The starting design is an antibody Fv set against a largely helical site on a gas vesicle protein from Streptomycetaceae.

Starting design: VH: QVQLVQSGAEVKKPGSSVKVSCKASGGYLSYYAISWVRQAPGQGLEWMGGIIIRSGTTNYAQKFQGRVTITADESTSTAYMELSSLRSEDTAVYYCARVTSYSDFISYMNVWGQGTMVTVSS VL: QSVLTQPPSVSGAPGQRVTISCTGGNSNIGAANFVHWYQQLPGAAPKLLIYGDVTRASGVPDRFSGSQSGTSASLAITGLQADDEADYYCQSIDSSTSLLFFGGGTQLTVL

Target: MHDPASPTPNSSEPTSTVSYGVAFETVGRVIAWYSREILAERRSPAPDTARMEQLIAEHRECMQDQARLEEAGGEEMAQLNARYAARLEELGSPGA

The predicted pose of the binder on its target:
């Protein structure tokens, strides 16, 4: 269990310094969060079907965004990384 | 689009070894896992093992433990599977597949190589 | 012998519905681990069809669907077409060993 939130890449200037690996892991951590939530709902004695359907849809979107990194230029990589890093912080907040 | 391109077909003698390569084309390998799956003629898919590229961590199916070695070279985006002490029952198509799970609970293969036919005959 | 059991073959007429079962146990499907499905057309490499029990891979028509209950999973194909004639495999992970397993495969014939 590793949290790479401590080291931050250059956040003030050209986003082309964000590597594919950094962006991939950032999106991957959000994907992992959705995977665990979907499993938790499935294991619940009374699963919330609407919540599970929403989690699955959002999980699919994250998988699609991770796939876009394969063809992304440096600017798109950095934008996806920033978006998912912010998302990860939201998901880590109490009451999320 | 990411493609996995495998090395060409091989014909081997019993008792020898074979090493099949699997190179990512148009994408990245180092942040994924690679699984190796074989299929004997007329038979089903059989998972052999896999490697998490960045850590080098391997996991092998019990049937192949001791005979299979899976490695990777991050710098060339290439994974390798070596099977030793070959016998005729190892005649099969060997596939590599990229695993898109970051979580231990989700391990599925979204990109498959074209397959490498390995024939073991005396 | 496969940890995940599938019928060796199923058949259906064009336009009909068929289901393909995948039965595991308490350390895999029964532990709420996801089931994934692959289609292998004759002479081709396998292709991802369904992942996470229910989610269709890109480009897979909605007449393919997956489900999971207890220690079993199922792939349903409606509006059966000749081009659906293929081998189908389920796959999951075993929580006790952390090993990946395929089912034995099911040959679908369209009659």
């Amino acid at each position: 269990m590793h949290d790479p939130a401590s080291p931050t890449p250059n956040s003030s200037e050209p986003t082309s310094t964000v590597s594919y690996g950094v962006a991939f892991e950032t999106v991957g951590r959000v994907i992992a969060w959705y995977s665990r939530e979907i499993l938790a709902e499935r294991r619940s004695p009374a699963p919330d079907t609407a919540r599970m359907e929403q989690l699955i849809a959002e999980h699919r979107e994250c998988m699609q965004d991770q796939a876009r990194l394969e063809e992304a230029g440096g600017e798109e990589m950095a934008q996806l990384n920033a978006r998912y890093a912010a998302r990860l912080e939201e998901l880590g907040s109490p009451g999320a | 689009q990411v493609q996995l391109v495998q090395s060409g077909a091989e014909v081997k003698k019993p008792g020898s070894s074979v090493k099949v390569s699997c190179k990512a084309s148009g994408g990245y390998l180092s942040y994924y896992a690679i699984s190796w799956v074989r299929q004997a003629p007329g038979q089903g898919l059989e998972w052999m093992g896999g490697i998490i590229i960045r850590s080098g961590t391997t996991n092998y199916a019990q049937k192949f433990q001791g005979r299979v070695t899976i490695t990777a070279d991050e710098s060339t985006s290439t994974a390798y599977m070596e099977l030793s002490s070959l016998r005729s029952e190892d005649t099969a198509v060997y596939y590599c597949a990229r695993v898109t799970s970051y979580s231990d609970f989700i391990s599925y293969m979204n990109v498959w190589g074209q397959g490498t036919m390995v024939t073991v005959s005396s | 012998q496969s940890v995940l059991t599938q019928p060796p073959s199923v058949s259906g007429a064009p336009g009909q519905r068929v289901t393909i079962s995948c039965t595991g146990g308490n350390s895999n499907i029964g532990a709420a681990n996801f089931v994934h499905w692959y289609q292998q057309l004759p002479g081709a490499a396998p292709k991802l069809l369904i992942y996470g029990d229910v989610t269709r891979a890109s480009g897979v028509p909605d007449r393919f669907s997956g489900s999971q209950s207890g220690t079993s999973a199922s792939l349903a194909i409606t509006g059966l077409q000749a081009d659906d004639e293929a081998d189908y495999y389920c796959q999951s992970i075993d929580s006790s060993t952390s090993l990946l397993f395929f089912g034995g495969g099911t040959q679908l014939t369209v009659l």

Binder residues are marked HC (heavy chain) or LC (light chain), and unmarked residues belong to the target. Numbering runs sequentially along each chain, without an antibody scheme. All structures here are computed, and every verdict on binding comes from a predicted score for the interface, never from a measurement.

The aromatic HC Tyr28, HC Tyr31 and HC Tyr32 gather around Tyr20 and Phe24, while the third HC loop reaches along the target from Gly28 to Leu39. The first LC loop meets Arg42 and Arg43. Salt bridges join HC Arg54 to Glu25, HC Arg98 to Glu70 and LC Asp53 to Arg42. Each round is compared with the parent, the best design so far, and its mutations are kept only if it becomes the new parent.

Q: What happens when round 1 changes HC glycine 26 to lysine and LC phenylalanine 34 to aspartate?

A: The glycine has no steady contact, while the phenylalanine lies against Ile38, Leu39 and Arg42. Predicted binding is about the same. LC Asp34 forms a salt bridge with Arg42 and HC Lys26 grazes Glu70, but HC contacts with Ser35, Leu39 and Glu71 disappear. The new charge pair may simply offset lost packing.

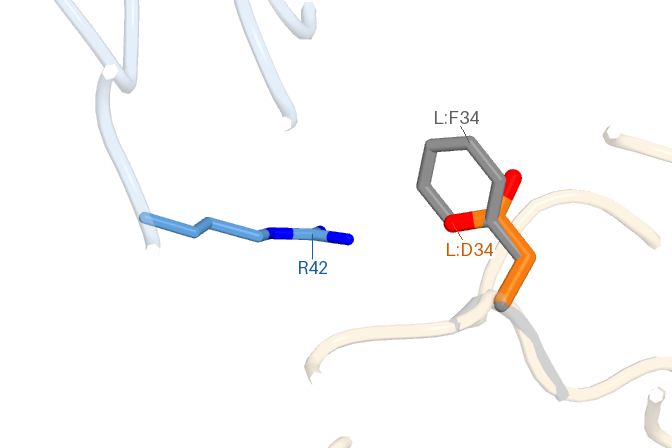
LC phenylalanine 34 to aspartate beside Arg42, with the old side chain gray, the new one orange and target residues blue. Here and below, any dashes link polar atoms that lie close in one sampled model; the discussion ignores those that don't recur across predictions.

Q: How does round 2 fare, with HC arginine 98 to asparagine and LC aspartate 53 to lysine?

A: The original residues form the salt bridges to Glu70 and Arg42, respectively. The pair is computed to be unfavorable, and no reliable pose emerges. Removing both bridges and putting a positive charge near Arg42 could explain this, though the two effects cannot be separated.

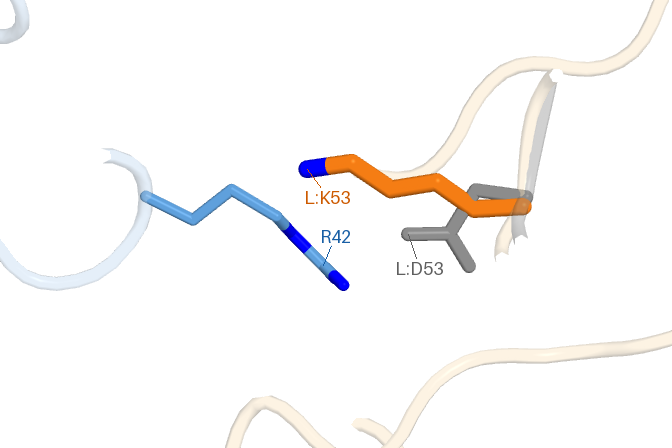
LC aspartate 53 to lysine near Arg42, overlaid on the parent's pose.

Q: And if round 3 combines LC aspartate 53 to lysine with HC glycine 26 to tyrosine?

A: The aspartate pairs with Arg42, and the glycine has no regular partner. Predicted binding is weaker, with an uncertain pose. Charge repulsion is again plausible, but the tyrosine may contribute.

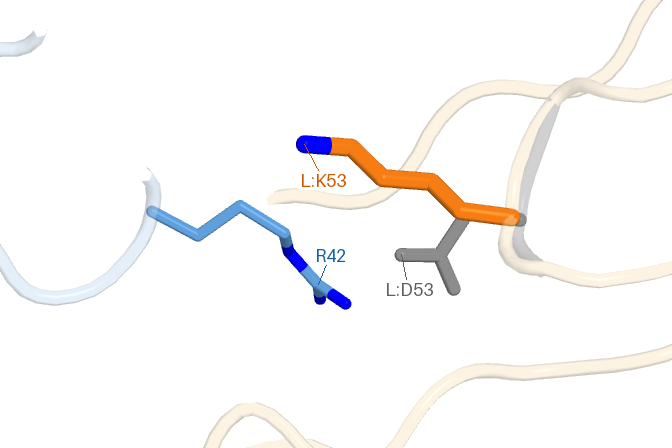
LC aspartate 53 to lysine, shown with Arg42 in the parent's pose.

Q: What of round 4, HC arginine 98 to glycine with LC threonine 55 to lysine?

A: The arginine bridges to Glu70, and the threonine rests on Arg60. The variant is inferior by the score and cannot be placed with confidence. Glycine cannot supply the bridge, and lysine may be repelled by Arg60.

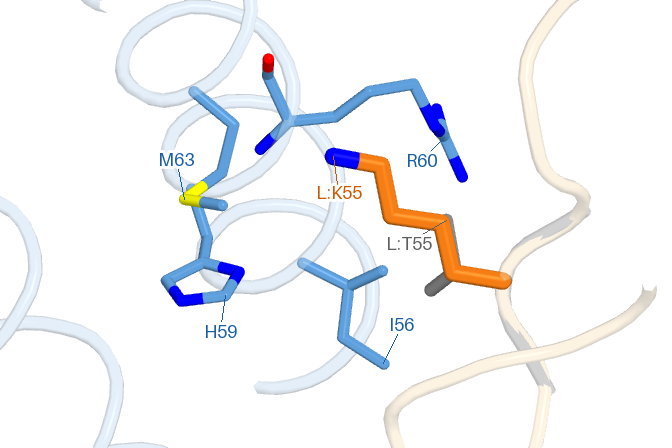
LC threonine 55 to lysine near Ile56, His59, Arg60 and Met63, overlaid on the parent's pose.

Q: What follows in round 5 from HC glycine 26 to tyrosine and HC tyrosine 31 to arginine?

A: The glycine holds no steady contact, whereas HC Tyr31 covers Tyr20, Gly21, Phe24 and Glu25. Predicted binding weakens, and the pose is unresolved. Lost aromatic packing may matter, but HC Tyr26 is shared with round 3 and is also a suspect.

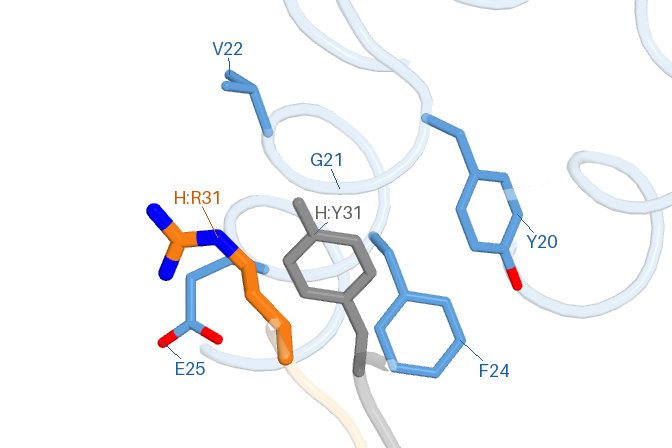
HC tyrosine 31 to arginine among Tyr20, Gly21, Val22, Phe24 and Glu25.

Q: What does HC tyrosine 32 to methionine do in round 6?

A: This tyrosine hydrogen-bonds to Tyr20 and Glu70 and leans on Phe24. The score is essentially unchanged. Methionine finds no lasting contact, and the pose shifts, shedding contacts with Ser35, Arg43 and Glu71. These losses leave the level result unexplained.

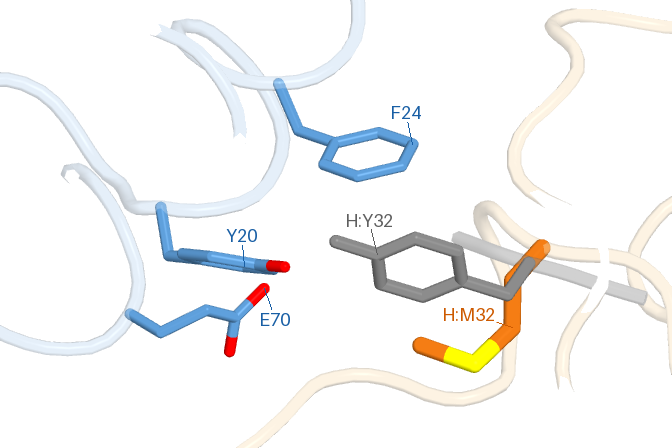
HC tyrosine 32 to methionine with Tyr20, Phe24 and Glu70.

Q: Round 7 takes HC tyrosine 31 to asparagine and LC tyrosine 51 to phenylalanine. With what result?

A: The first covers the patch around Gly21, and the second only brushes His59, Arg60 and Met63. Together they are computed to be neutral. HC Asn31 just reaches Gly21 and Glu25, while LC Phe51 settles on Met63 and HC Tyr102 on Glu25. This new packing may compensate for the missing ring.

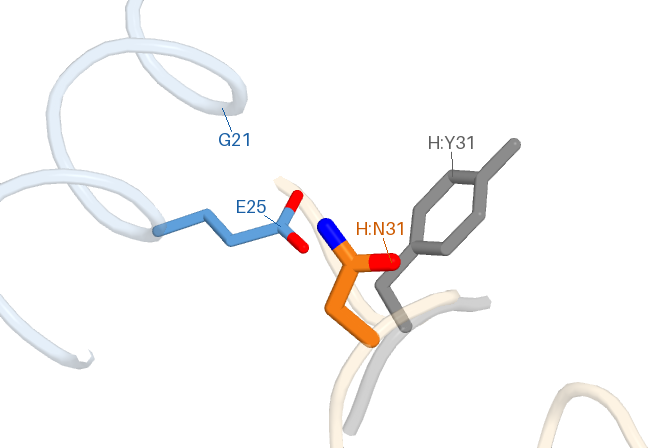
HC tyrosine 31 to asparagine near Gly21 and Glu25.

Q: How about HC glycine 27 to leucine in round 8?

A: The glycine has no stable contact with the target. Predicted binding stays level. The pose moves and drops a few contacts, and leucine finds no partner either, so its hydrophobic bulk apparently goes unused.

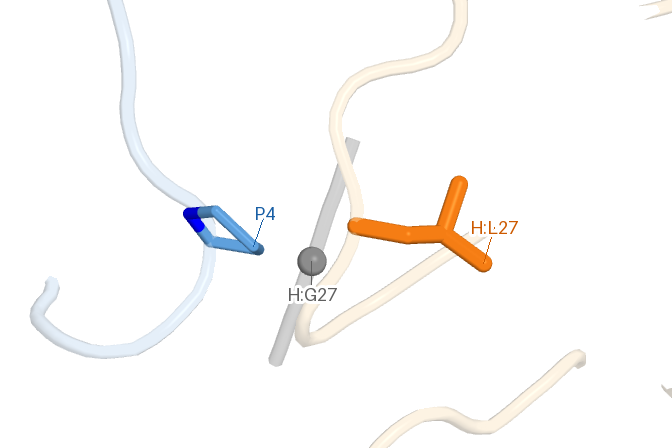
HC glycine 27 to leucine, with Pro4 drawn.

Q: What comes of round 9, HC threonine 100 to asparagine and LC tyrosine 51 to glutamate?

A: The threonine has no steady partner, and the tyrosine skims His59, Arg60 and Met63. By the score, the variant is on a par with the parent. HC Asn100 now lies against Met63, but LC Glu51 forms no lasting bridge to Arg60. A nearby opposite charge does not guarantee pairing.

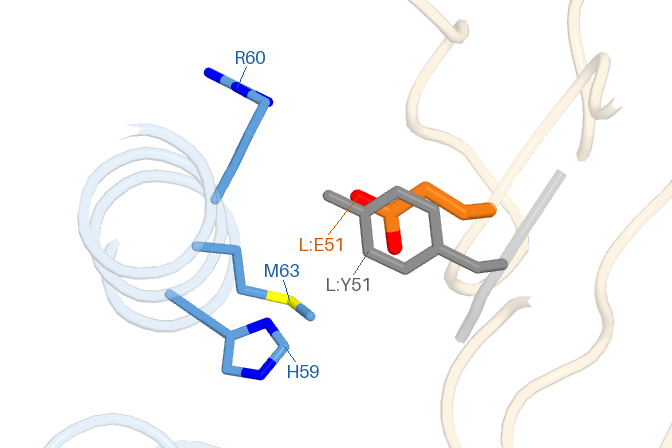
LC tyrosine 51 to glutamate near His59, Arg60 and Met63.

Q: Where does round 10 land, with HC glycine 26 to lysine and HC arginine 54 to serine?

A: Of the two, only the arginine engages the target, bridging to Glu25. Predicted binding hardly changes. Neither new residue holds a contact, which suggests that the Glu25 bridge is dispensable.

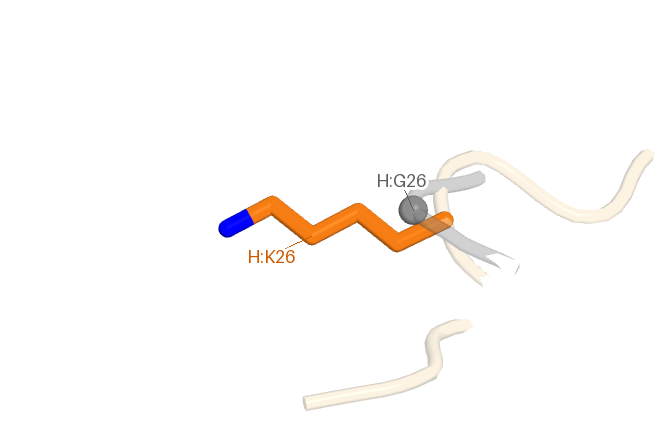
HC glycine 26 to lysine, with no target residue close enough to draw.

Q: What is the effect of LC alanine 32 to glycine in round 11?

A: The alanine touches Arg43 and hydrogen-bonds to Arg42 through its backbone. Predicted binding is much stronger, and this variant becomes the parent. Glycine keeps the backbone bond and gives up the Arg43 packing. LC Phe34 gains His59, while HC Tyr108 leaves Met63. Removing the methyl group probably relieves crowding or lets the loop bend into a better fit.

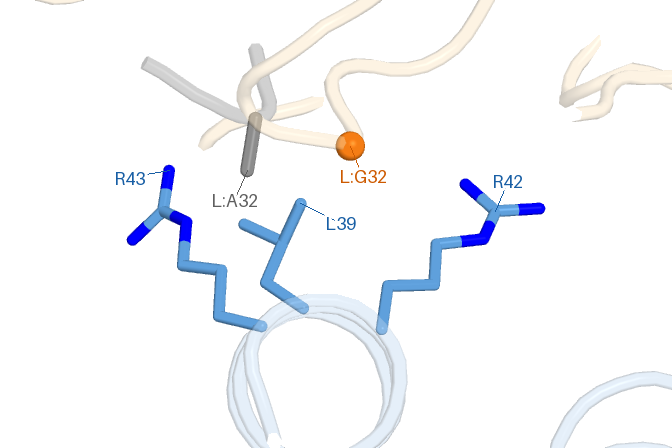
LC alanine 32 to glycine beside Leu39, Arg42 and Arg43.

Q: What if round 12 changes HC phenylalanine 105 to methionine and LC phenylalanine 34 to valine?

A: Both rings lie against Leu39, and the LC one also meets Ser35, Ile38 and His59. The combination is computed to be highly unfavorable, with no dependable pose. The replacements are still hydrophobic, so the shape and area of one or both rings likely matter.

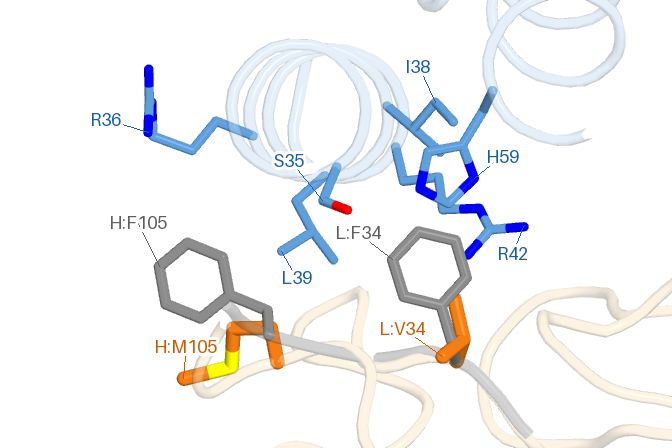
LC phenylalanine 34 to valine and HC phenylalanine 105 to methionine, overlaid on the parent's pose near Ser35, Arg36, Ile38, Leu39, Arg42 and His59.

Q: How do HC tyrosine 31 to lysine and HC isoleucine 52 to phenylalanine perform in round 13?

A: The tyrosine now rests on Gly21 and Phe24, and the isoleucine has no consistent contact. The variant is superior by the score, so both mutations pass into the new parent. HC Lys31 keeps only Gly21, HC Phe52 makes no steady contact, and LC Ser95 gains a hydrogen bond to Arg43. The contacts do not reveal which mutation helps.

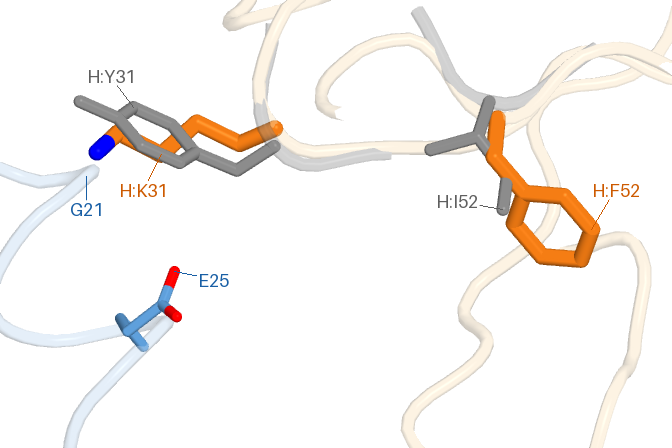
HC tyrosine 31 to lysine and HC isoleucine 52 to phenylalanine, with Gly21 and Glu25.

Q: What does round 14 show with LC glycine 32 to leucine?

A: The glycine's backbone bonds to Arg42. Predicted binding is far weaker, and no trustworthy pose remains. Since glycine also outperforms alanine, this spot probably has little room for a side chain or needs glycine's backbone freedom.

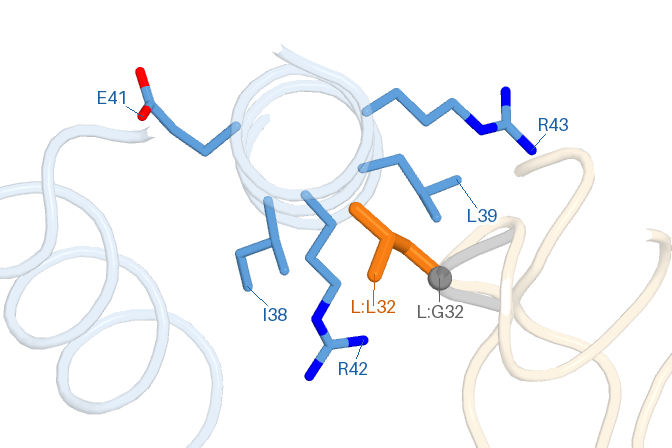
LC glycine 32 to leucine, overlaid on the parent's pose near Ile38, Leu39, Glu41, Arg42 and Arg43.

Q: What happens in round 15, with HC lysine 31 to tyrosine and LC threonine 55 to asparagine?

A: The lysine touches Gly21, and the threonine sits against Arg60 and Met63. The pair is computed to be favorable and gives the next parent. The restored tyrosine covers Tyr20, Gly21 and Phe24, while LC Asn55 both packs against Arg60 and hydrogen-bonds to it. HC Ser103 gains Ala32, and the LC Ser95 bond is lost. Broader aromatic coverage and a neutral polar partner for Arg60 may both help.

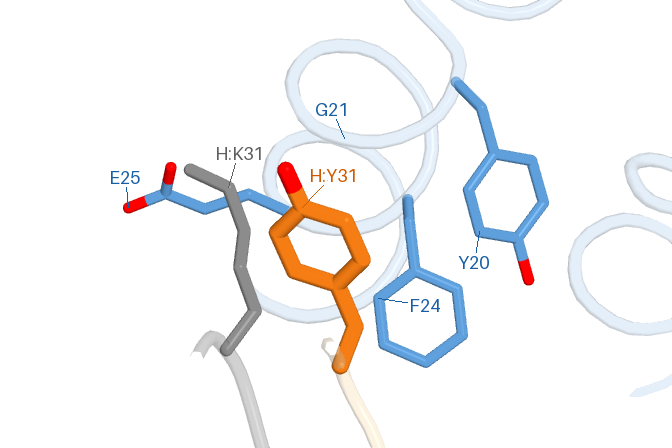
HC lysine 31 to tyrosine with Tyr20, Gly21, Phe24 and Glu25.

Q: And round 16, HC alanine 33 to glycine with HC aspartate 104 to glycine?

A: Neither residue steadily touches the target. Predicted binding is comparable to the parent's. The glycines make no contacts either, and HC Ser103 slips off Ala32. Trimming side chains that lack a partner seems to offer little.

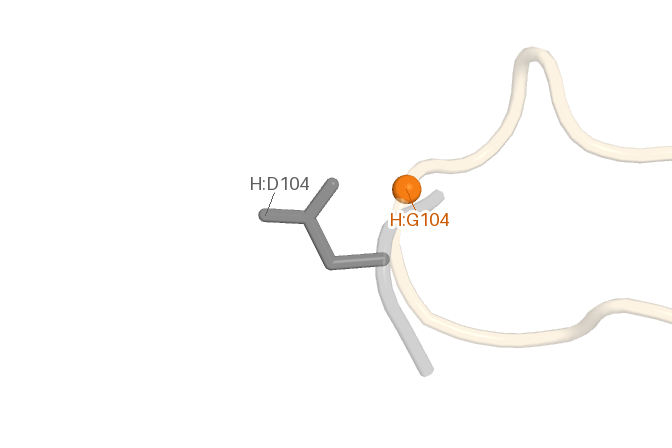
HC aspartate 104 to glycine, with no target residue within drawing range.

Q: How does round 17 turn out, with HC serine 103 to alanine and LC valine 54 to leucine?

A: The serine rests on Ala32, and the valine lightly touches Ile56 and Arg60. The result is inferior by the score. HC Ala103 only grazes Ala32, although LC Leu54 gains packing and a backbone hydrogen bond with Arg60, and HC Tyr108 returns to Met63. The contacts do not readily explain the decline.

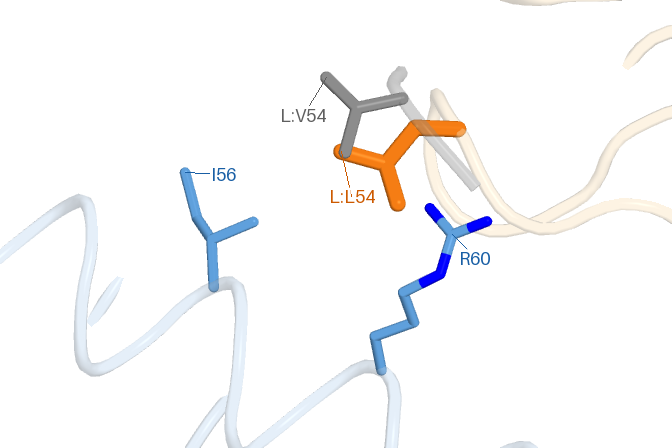
LC valine 54 to leucine beside Ile56 and Arg60.

Q: What does round 18 yield, with HC tyrosine 28 to lysine and LC glycine 32 to phenylalanine?

A: The tyrosine lies against Tyr20 and Glu70, bonding to the latter through its backbone, and the glycine's backbone holds Arg42. Predicted binding is much weaker, and the pose is indeterminate. Bulk at LC 32 is a likely cause, given round 14, though losing the HC ring may add to it.

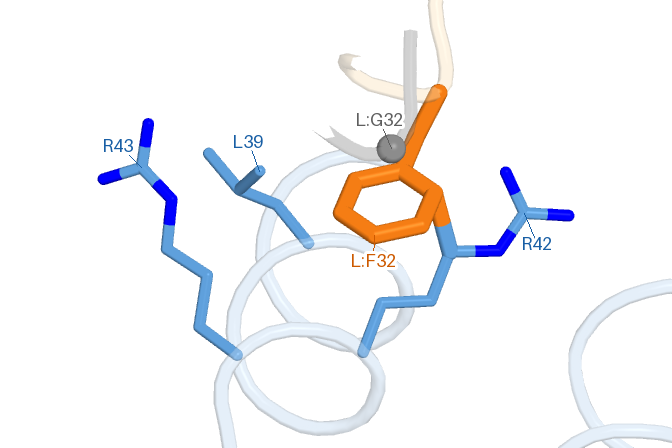
LC glycine 32 to phenylalanine near Leu39, Arg42 and Arg43.

The best design overall comes from round 15. It carries LC alanine 32 to glycine, HC isoleucine 52 to phenylalanine and LC threonine 55 to asparagine. Its modelled interface is confident, and its predicted binding is far stronger than at the start.

Final design: VH: QVQLVQSGAEVKKPGSSVKVSCKASGGYLSYYAISWVRQAPGQGLEWMGGIFIRSGTTNYAQKFQGRVTITADESTSTAYMELSSLRSEDTAVYYCARVTSYSDFISYMNVWGQGTMVTVSS VL: QSVLTQPPSVSGAPGQRVTISCTGGNSNIGAGNFVHWYQQLPGAAPKLLIYGDVNRASGVPDRFSGSQSGTSASLAITGLQADDEADYYCQSIDSSTSLLFFGGGTQLTVL

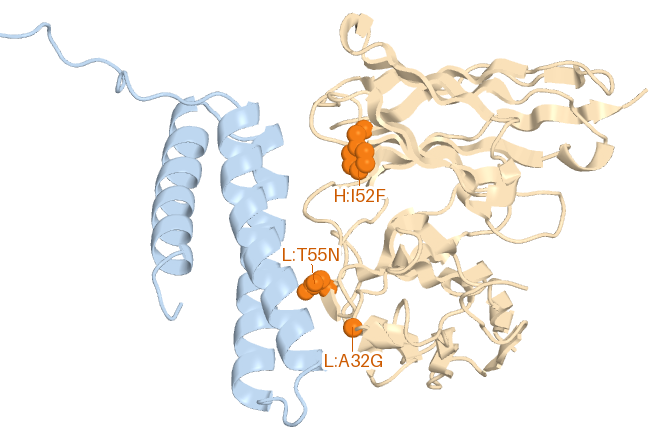
The final complex, with the target pale blue, the binder pale orange and the side chains that differ from the start as orange spheres.

Q: What does this target want from a binder?

A: Most clearly, the predictions favor glycine at LC 32, where the backbone bonds to Arg42 while that of LC Ala31 bonds to Arg43. On evidence from paired mutations, they also favor keeping LC Asp53 opposite Arg42 and HC Arg98 opposite Glu70, with a neutral hydrogen-bonding residue such as LC Asn55 at Arg60.

Aromatic rings supply much of the packing: HC Phe105 and LC Phe34 along the helix from Ser35 to Leu39, and the HC tyrosines at 28, 31 and 32 around Tyr20. HC 31, HC 32 and LC 34 each tolerate some replacement, and the role of HC Phe52 remains uncertain.

The predictions argue against bulk at LC 32, lysine facing Arg42 or Arg60, tyrosine at HC 26, and shrinking both central phenylalanines at once. Extra contacts alone do not ensure stronger predicted binding, and the largest computed gain here comes from removing a single methyl group.